# Reading the interface between a nanobody and an ArsR-type protein

The target was an HTH arsR-type domain-containing protein from Propionibacteriales, possibly a single domain of it: MPRIIRPDPVPPMSVTIATRVFASEVLVGLIRYYGQNPGSQTEAAAALDLTTQLVSSNTRLLIDAGVVVEQEKGSGRRGGKYAVDKQRVRELADALLRYSLGE

The starting binder was a 119-residue nanobody (VHH): QVQLVESGGGLVQAGGSLRLSCAASGITSDFNQMGWYRQAPGKERELVAGIFIGTPNTYYADSVKGRFTISRDNAKNTVYLQMNSLKPEDTAVYYCAAETPSPPYQHYWGQGTQVTVSS

Folding the sequences together gives this model.
């Protein structure tokens, strides 16, 4: 079985993703906000006193990681309600913890 | 034993497309996600794309967003990476990876497949 790159110390995908998702107070704050207050990015920006640009970029990171989901009304593309997939957040946090502790 | 076998690499001109496949065999029911890493000569390996088993969630590195698409055949433990609008910077060995959620954590790699994008 040919391997050019050793898997150690390269962490698993879930750990790599977790390190990005939980990398800042802004990211964690957005996770908390959308988890408690599913809603628009504009509402999140106002509530957290953040720029819409910062919220937009960080929300996109969270969507790509599966942490935040955009809920749609009907078949349109005018989504605007963002919520947290809490199971996904728990999976990422647990993966990070297990890996960090060598479990 | 778990084995991951990549295919679909090759030489392509810039702007072209390739589709990579990764077939997993062995005790695969324990995987919670699969994905792709790449490593160019002299550079560190980087996560390119990931897909979660049992959910529609996908992950992409910023450098490939909008150009690459990861997908999965739910009936098989096979993942695909559709690579469009390829650039010379995408030249690398691409490795399939899979992981399990069970302690102790298990992480599996394929042998890699070369992708070369010429100008």

The site combined the target's N-terminal loop (Arg6 to Pro12), the helix after it (Met13 to Arg20), a helical patch around Asp64, and the C-terminal helix and tail (Arg88 to Glu103). Numbering is sequential along each chain and follows no antibody scheme.

All structures and effects on binding described here were computed, not measured. Each design was built from and compared with the best so far, called the reference. The first reference was the starting nanobody, for which no reliable binding pose was found.

## 1. P101T, Y105P and H107N

These three replacements in the binder's CDR3 loop were predicted to leave the stability of the complex about the same. Neither version docked convincingly, so the comparison said little about these positions. The reference stayed as it was.

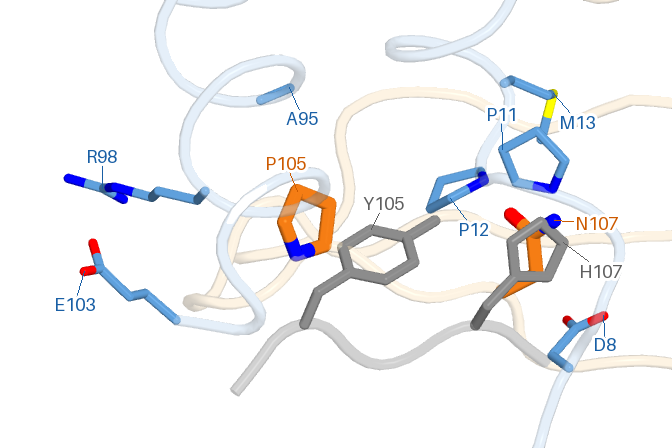
Y105P and H107N with target Pro12, Met13, Ala95 and Arg98, showing old side chains in gray, new ones in orange and target residues in blue. Each close-up shows one of several predicted models, with close polar atoms joined by dashes; the text follows the consensus of the predictions, so the two can differ.

## 2. F52Y, N57I and P104K

This design was predicted to stabilize the complex and became the reference. A defined pose emerged, with CDR2 Tyr52 resting against target Arg88 and hydrogen-bonding to target Glu91, a bond phenylalanine cannot make. Binder Ile57 lay against target Gly66, while CDR3 Lys104 found no consistent partner. The CDR2 contacts offered a plausible explanation, although no replacement was tested alone.

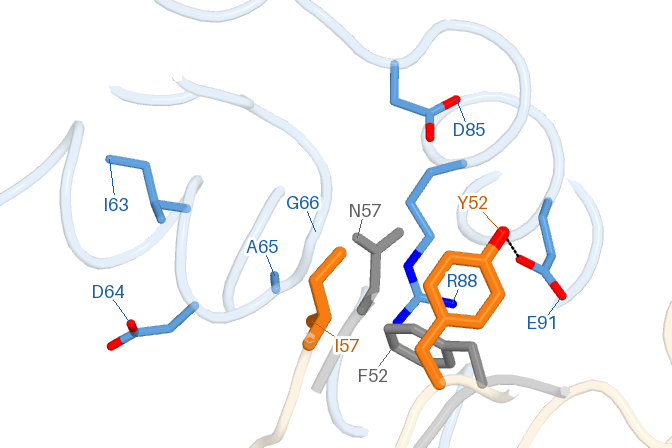
N57I and F52Y with target Gly66, Arg88 and Glu91.

## 3. Y52F, A98R and Y105A

Together, these replacements were predicted to destabilize the complex, and they were dropped. The pose became uncertain. Y52F removed the hydroxyl that bonded to target Glu91, and Y105A removed a ring lying against target Pro12 and Ala95. A98R put a long, charged side chain where a methyl group had grazed target Met13. Any of these could have contributed.

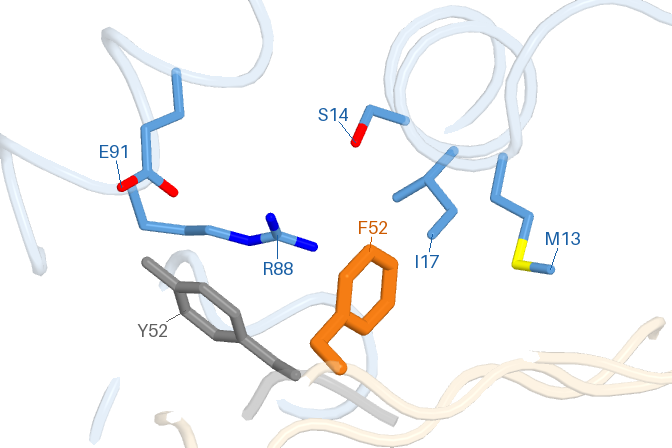
Y52F with target Met13, Ser14, Arg88 and Glu91.

## 4. T58N, P101N and Y105A

The predicted stability was essentially unchanged, so the reference was retained. Binder positions 58 and 101 still only brushed target Asp64 and Glu91, respectively. Ala105 lost the tyrosine's packing, and binder Gln33 lost its hydrogen bond to target Ser14. Meanwhile, binder Asp62 gained a salt bridge to target Arg20, although binder Lys65 also approached that positive charge. Gains and losses may have cancelled. The pose survived Y105A here, suggesting that this replacement alone did not explain design 3.

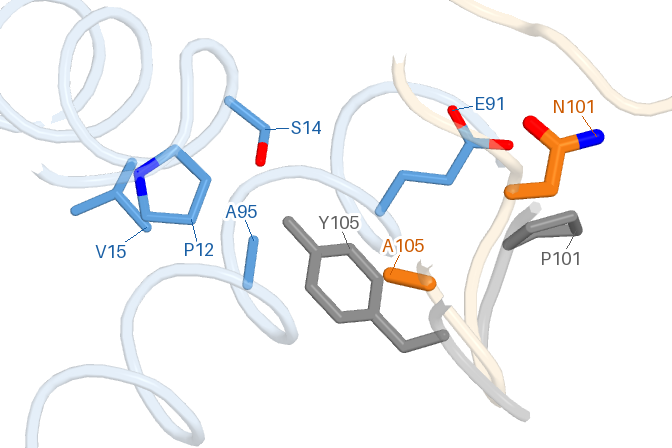
Y105A and P101N with target Pro12, Glu91 and Ala95.

## 5. N32S, G35L and Y59W

This combination was predicted to destabilize the complex and was set aside. No dependable pose remained. In the reference, CDR1 Asn32 hydrogen-bonded to target Glu91, which a shorter serine might not reach. Binder Gly35 sat beside target Met13, where leucine might crowd it. CDR2 Tyr59 lay against target Ile17 and hydrogen-bonded to target Arg20, and tryptophan offered more bulk without the hydroxyl.

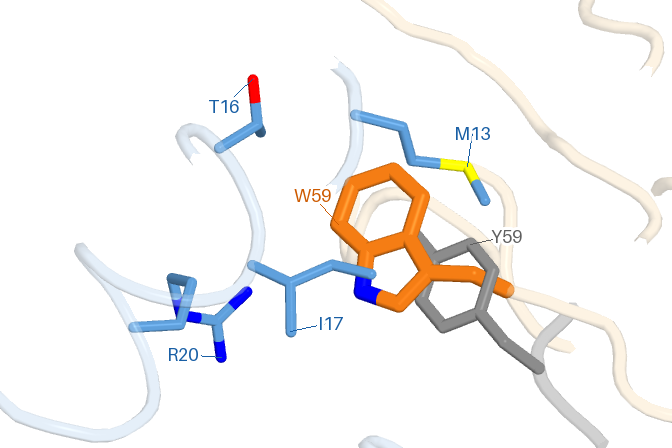
Y59W with target Met13, Thr16, Ile17 and Arg20.

## 6. H107N

On its own, H107N was predicted to destabilize the complex, so histidine stayed. The CDR3 histidine ring had packed against target Pro12, and with the smaller asparagine the nanobody could no longer be placed reliably. This reference may have depended on that ring contact.

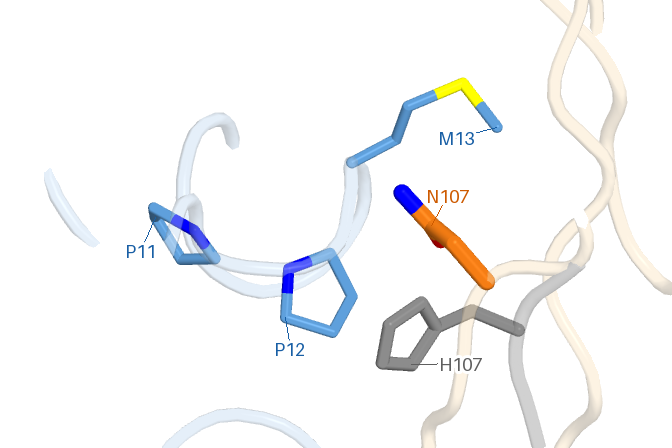
H107N, overlaid on the earlier design's pose, with target Pro11, Pro12 and Met13.

## 7. G54R

This single CDR2 replacement was predicted to stabilize the complex and was carried forward. Glycine had made no lasting contact. Arginine formed a salt bridge with target Asp85 and both packed against and hydrogen-bonded to target Gln87. Its length and positive charge probably extended the interface to a polar patch that glycine could not reach.

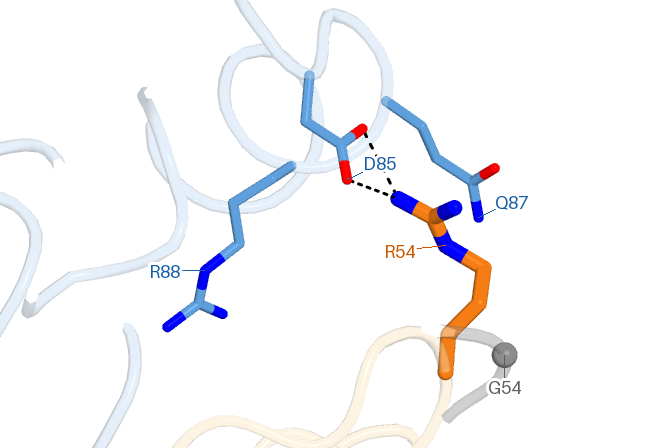
G54R with target Asp85, Gln87 and Arg88.

## 8. P101Y

P101Y was predicted to destabilize the complex and was not kept. Like the proline, the CDR3 tyrosine packed against target Glu91. It also reached target Ala95, hydrogen-bonded to target Ser14 and made a backbone hydrogen bond to target Arg98. Binder Tyr105 gained packing on target Pro12 too. These added contacts did not explain the result.

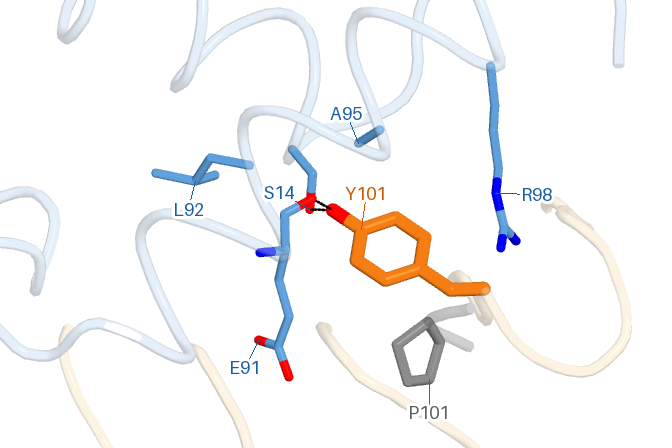
P101Y with target Ser14, Glu91, Ala95 and Arg98.

## 9. M34I, T100V and H107N

A more stable complex was predicted for this design, which became the reference. The replaced residues touched little. CDR1 Ile34 skimmed target Met13 as methionine had, CDR3 Val100 stayed out of steady contact, and Asn107 only brushed target Pro11 to Met13. Elsewhere, binder Glu99 gained packing on target Ser14 and binder Tyr105 on target Pro12, while binder Tyr37 lost its packing on target Met13.

The benefit may have come indirectly, through loop positioning. Since H107N had been unfavorable alone in design 6, its effect apparently depended on the surrounding sequence.

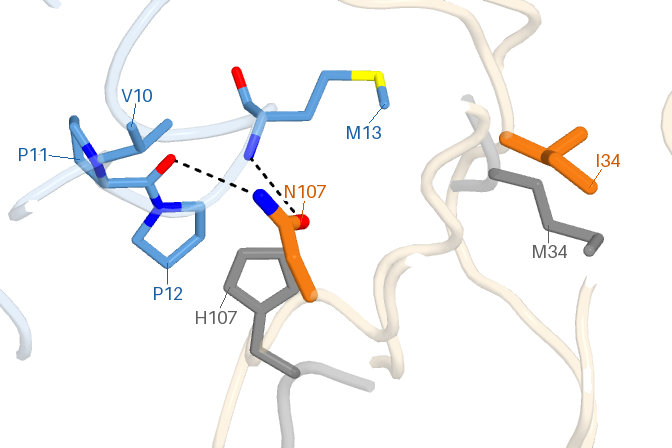
H107N and M34I with target Val10, Pro11, Pro12 and Met13.

## 10. R54N, E99V and Y105Q

These replacements were predicted to destabilize the complex severely. The pose was lost, and the reference stood. Binder Glu99 had hydrogen-bonded to target Ser14 and to the backbone of target Met13 and Ser14. Backbone NH groups at the start of a helix welcome a carboxylate, a role valine cannot fill. The design also removed binder Arg54's salt bridge and the Tyr105 ring, which had covered target Pro12, Asp94, Ala95 and Arg98. The three effects could not be separated.

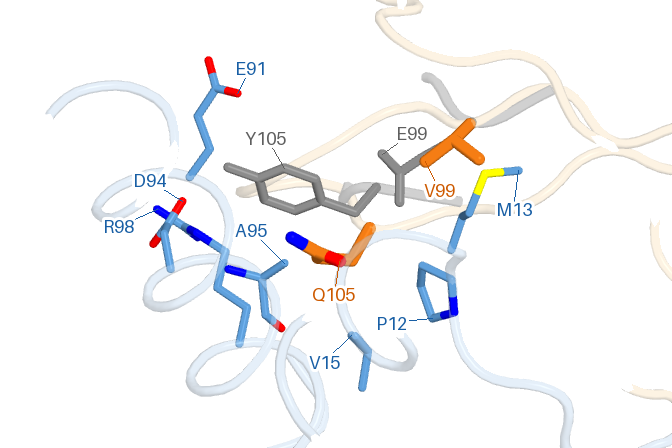
Y105Q and E99V, overlaid on the earlier design's pose, with target Pro12, Met13, Asp94, Ala95 and Arg98.

## 11. Q33T, Y59R and N107I

Strong destabilization of the complex was predicted, and the design was discarded. It had no credible pose. CDR1 Gln33 had packed on target Met13 and hydrogen-bonded to target Ser14 and Arg88, a long reach for threonine. Y59R exchanged a partner of target Arg20 for a positive charge that might repel it. N107I removed a polar group beside the target's N-terminal loop.

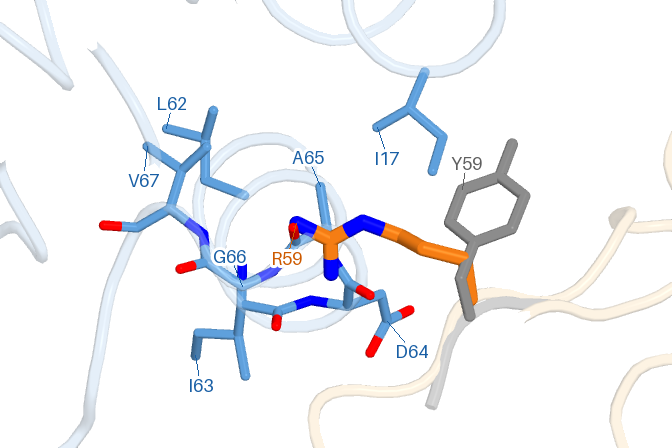
Y59R, overlaid on the earlier design's pose, with target Ile17, Asp64 and Ala65.

## 12. I34Y, Y52W and Y59F

This set was predicted to destabilize the complex and was not adopted. The pose held, which made the losses visible. Binder Trp52 still packed on target Arg88 but lost both packing and hydrogen bonding to target Glu91. Binder Phe59 still lay against target Arg20 but lost the hydrogen bond and its contact with target Ile17. Tyr34 remained peripheral, and a new bond from binder Tyr105 to the target Glu91 backbone apparently did not compensate. The pattern suggested that the CDR2 tyrosines supplied useful hydroxyls as well as rings.

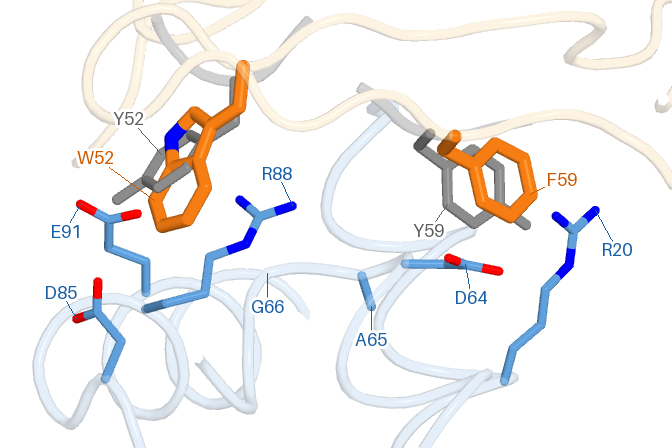
Y52W and Y59F with target Arg20, Arg88 and Glu91.

## 13. R54V, Y59W and N107G

The complex was predicted to be greatly destabilized, leaving the reference in place. Docking again became unreliable. Binder Val54 could not form a salt bridge with target Asp85, Trp59 lacked the hydroxyl that met target Arg20, and Gly107 offered no side chain to the target's N-terminal loop. Every design that replaced Tyr59 had fared worse, though each carried other changes.

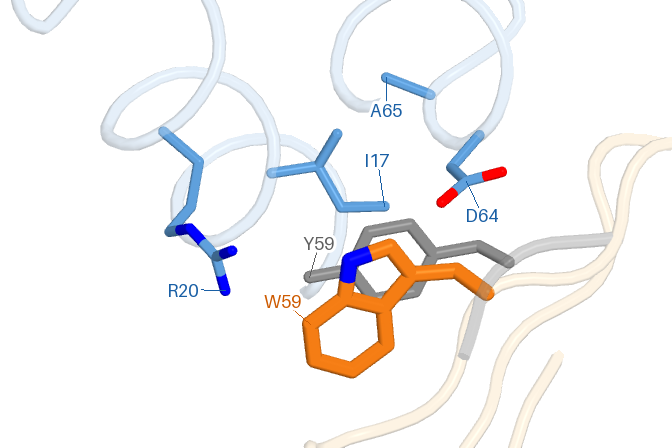
Y59W with target Ile17, Arg20, Asp64 and Ala65.

## 14. Q33A, R54G and Y105I

These replacements were predicted to stabilize the complex and formed the new reference. The pose shifted. Binder Ile105 gave up the tyrosine's contacts with target Asp94 but kept those with target Pro12, Ala95 and Arg98. It also reached target Tyr99 and made a backbone-to-backbone hydrogen bond with target Glu103. A compact, nonpolar side chain seemed to suit this groove.

Binder Ala33 lost glutamine's interactions with target Met13, Ser14 and Arg88, but binder Tyr52 took over those partners, leaving target Glu91. Shrinking residue 33 may have made room for it. Binder Ile57 left target Gly66, and Gly54 surrendered the salt bridge from design 7, which was evidently dispensable in this arrangement.

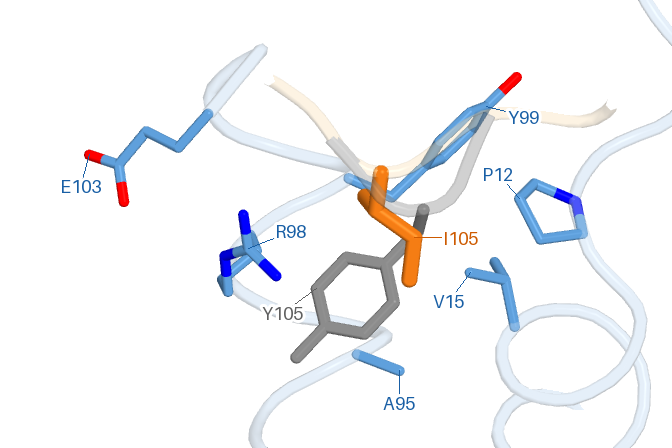
Y105I, with the old binder overlaid on the new pose, among target Pro12, Ala95, Arg98, Tyr99 and Glu103.

## 15. A33S, E99D and K104Y

This design was predicted to destabilize the complex substantially and was rejected. Binder Asp99 kept its contacts with target Pro12 and the Met13 backbone but lost every interaction with target Ser14. Aspartate has glutamate's charge but is one carbon shorter, so reach may have mattered. Binder Tyr104 touched target Glu103 but, unlike lysine, not Gly102, and binder Tyr59 lost contact with target Ala65. Ser33 grazed target Met13 as alanine had.

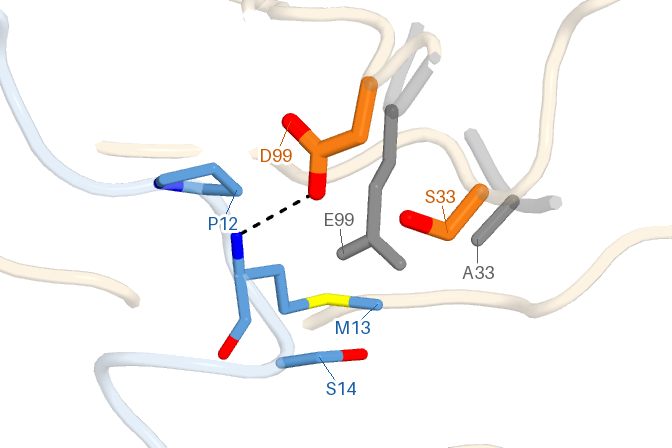
E99D and A33S with target Pro12, Met13 and Ser14.

## 16. G35K, G50A and N107L

A large destabilization of the complex was predicted here, and the reference was kept. No trustworthy pose was found. Binder Gly35 and Gly50 both bordered target Met13, so added side chains may have crowded it. Binder Asn107 now packed on target Pro12 and hydrogen-bonded to the backbone of target Val10 and Pro11, bonds that leucine's side chain cannot make.

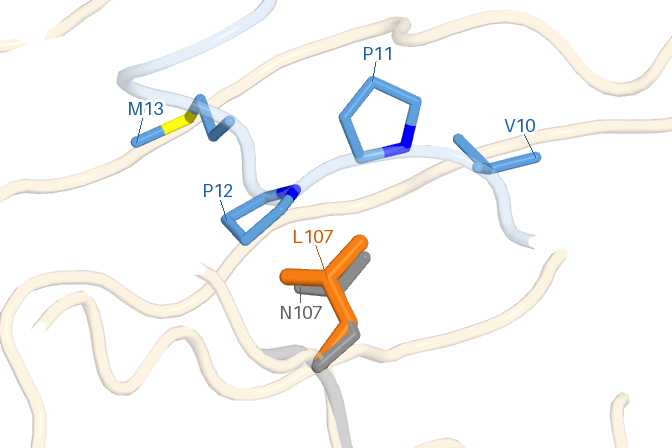
N107L, overlaid on the earlier design's pose, with target Val10, Pro11, Pro12 and Met13.

## What the target wants from a binder

Design 14 was the best overall, with a confidently modelled interface and a complex predicted to be far more stable than the starting one. It carried Q33A, M34I, F52Y, N57I, T100V, P104K, Y105I and H107N.

Its sequence was: QVQLVESGGGLVQAGGSLRLSCAASGITSDFNAIGWYRQAPGKERELVAGIYIGTPITYYADSVKGRFTISRDNAKNTVYLQMNSLKPEDTAVYYCAAEVPSPKIQNYWGQGTQVTVSS

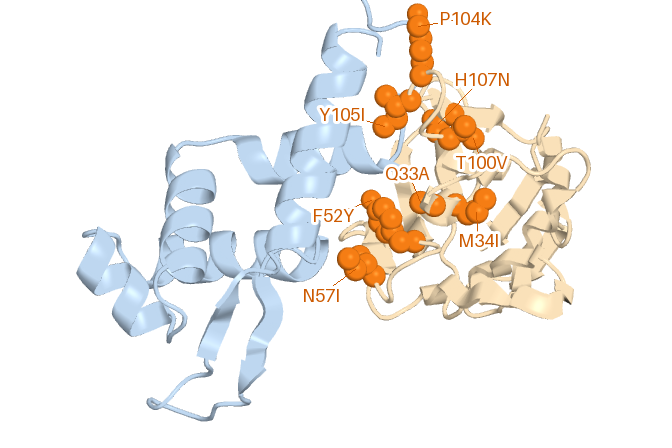
The final complex, with the target in pale blue, the binder in pale orange and side chains that differ from the start as orange spheres.

The predictions favored a CDR3 that gripped both ends of the target chain. Binder position 99 suited glutamate, long enough to bond to both Met13 and Ser14 of the target. Position 107 suited asparagine in the final pose, where it bonded to the target's loop backbone. Nonpolar Ile105 fitted between target Pro12 and the C-terminal helix, with binder Lys104 against the tail.

In CDR2, the predictions favored tyrosine at 52, facing target Met13, Ser14 and Arg88, and at 59, facing target Ile17, Arg20 and Ala65. Binder Ile57 added packing on target Arg88. The framework contributed too, with Tyr37, Arg45 and Trp109 surrounding target Val10, and Leu47 covering target Met13 and Thr16.

The predictions argued against removing the two CDR2 hydroxyls, shortening binder Glu99, making position 107 hydrophobic, enlarging the binder glycines beside target Met13, or putting tyrosine at 101. Most of these lessons were inferred from grouped replacements, and positions 54 and 107 showed that a residue's value could change with its neighbors and the pose.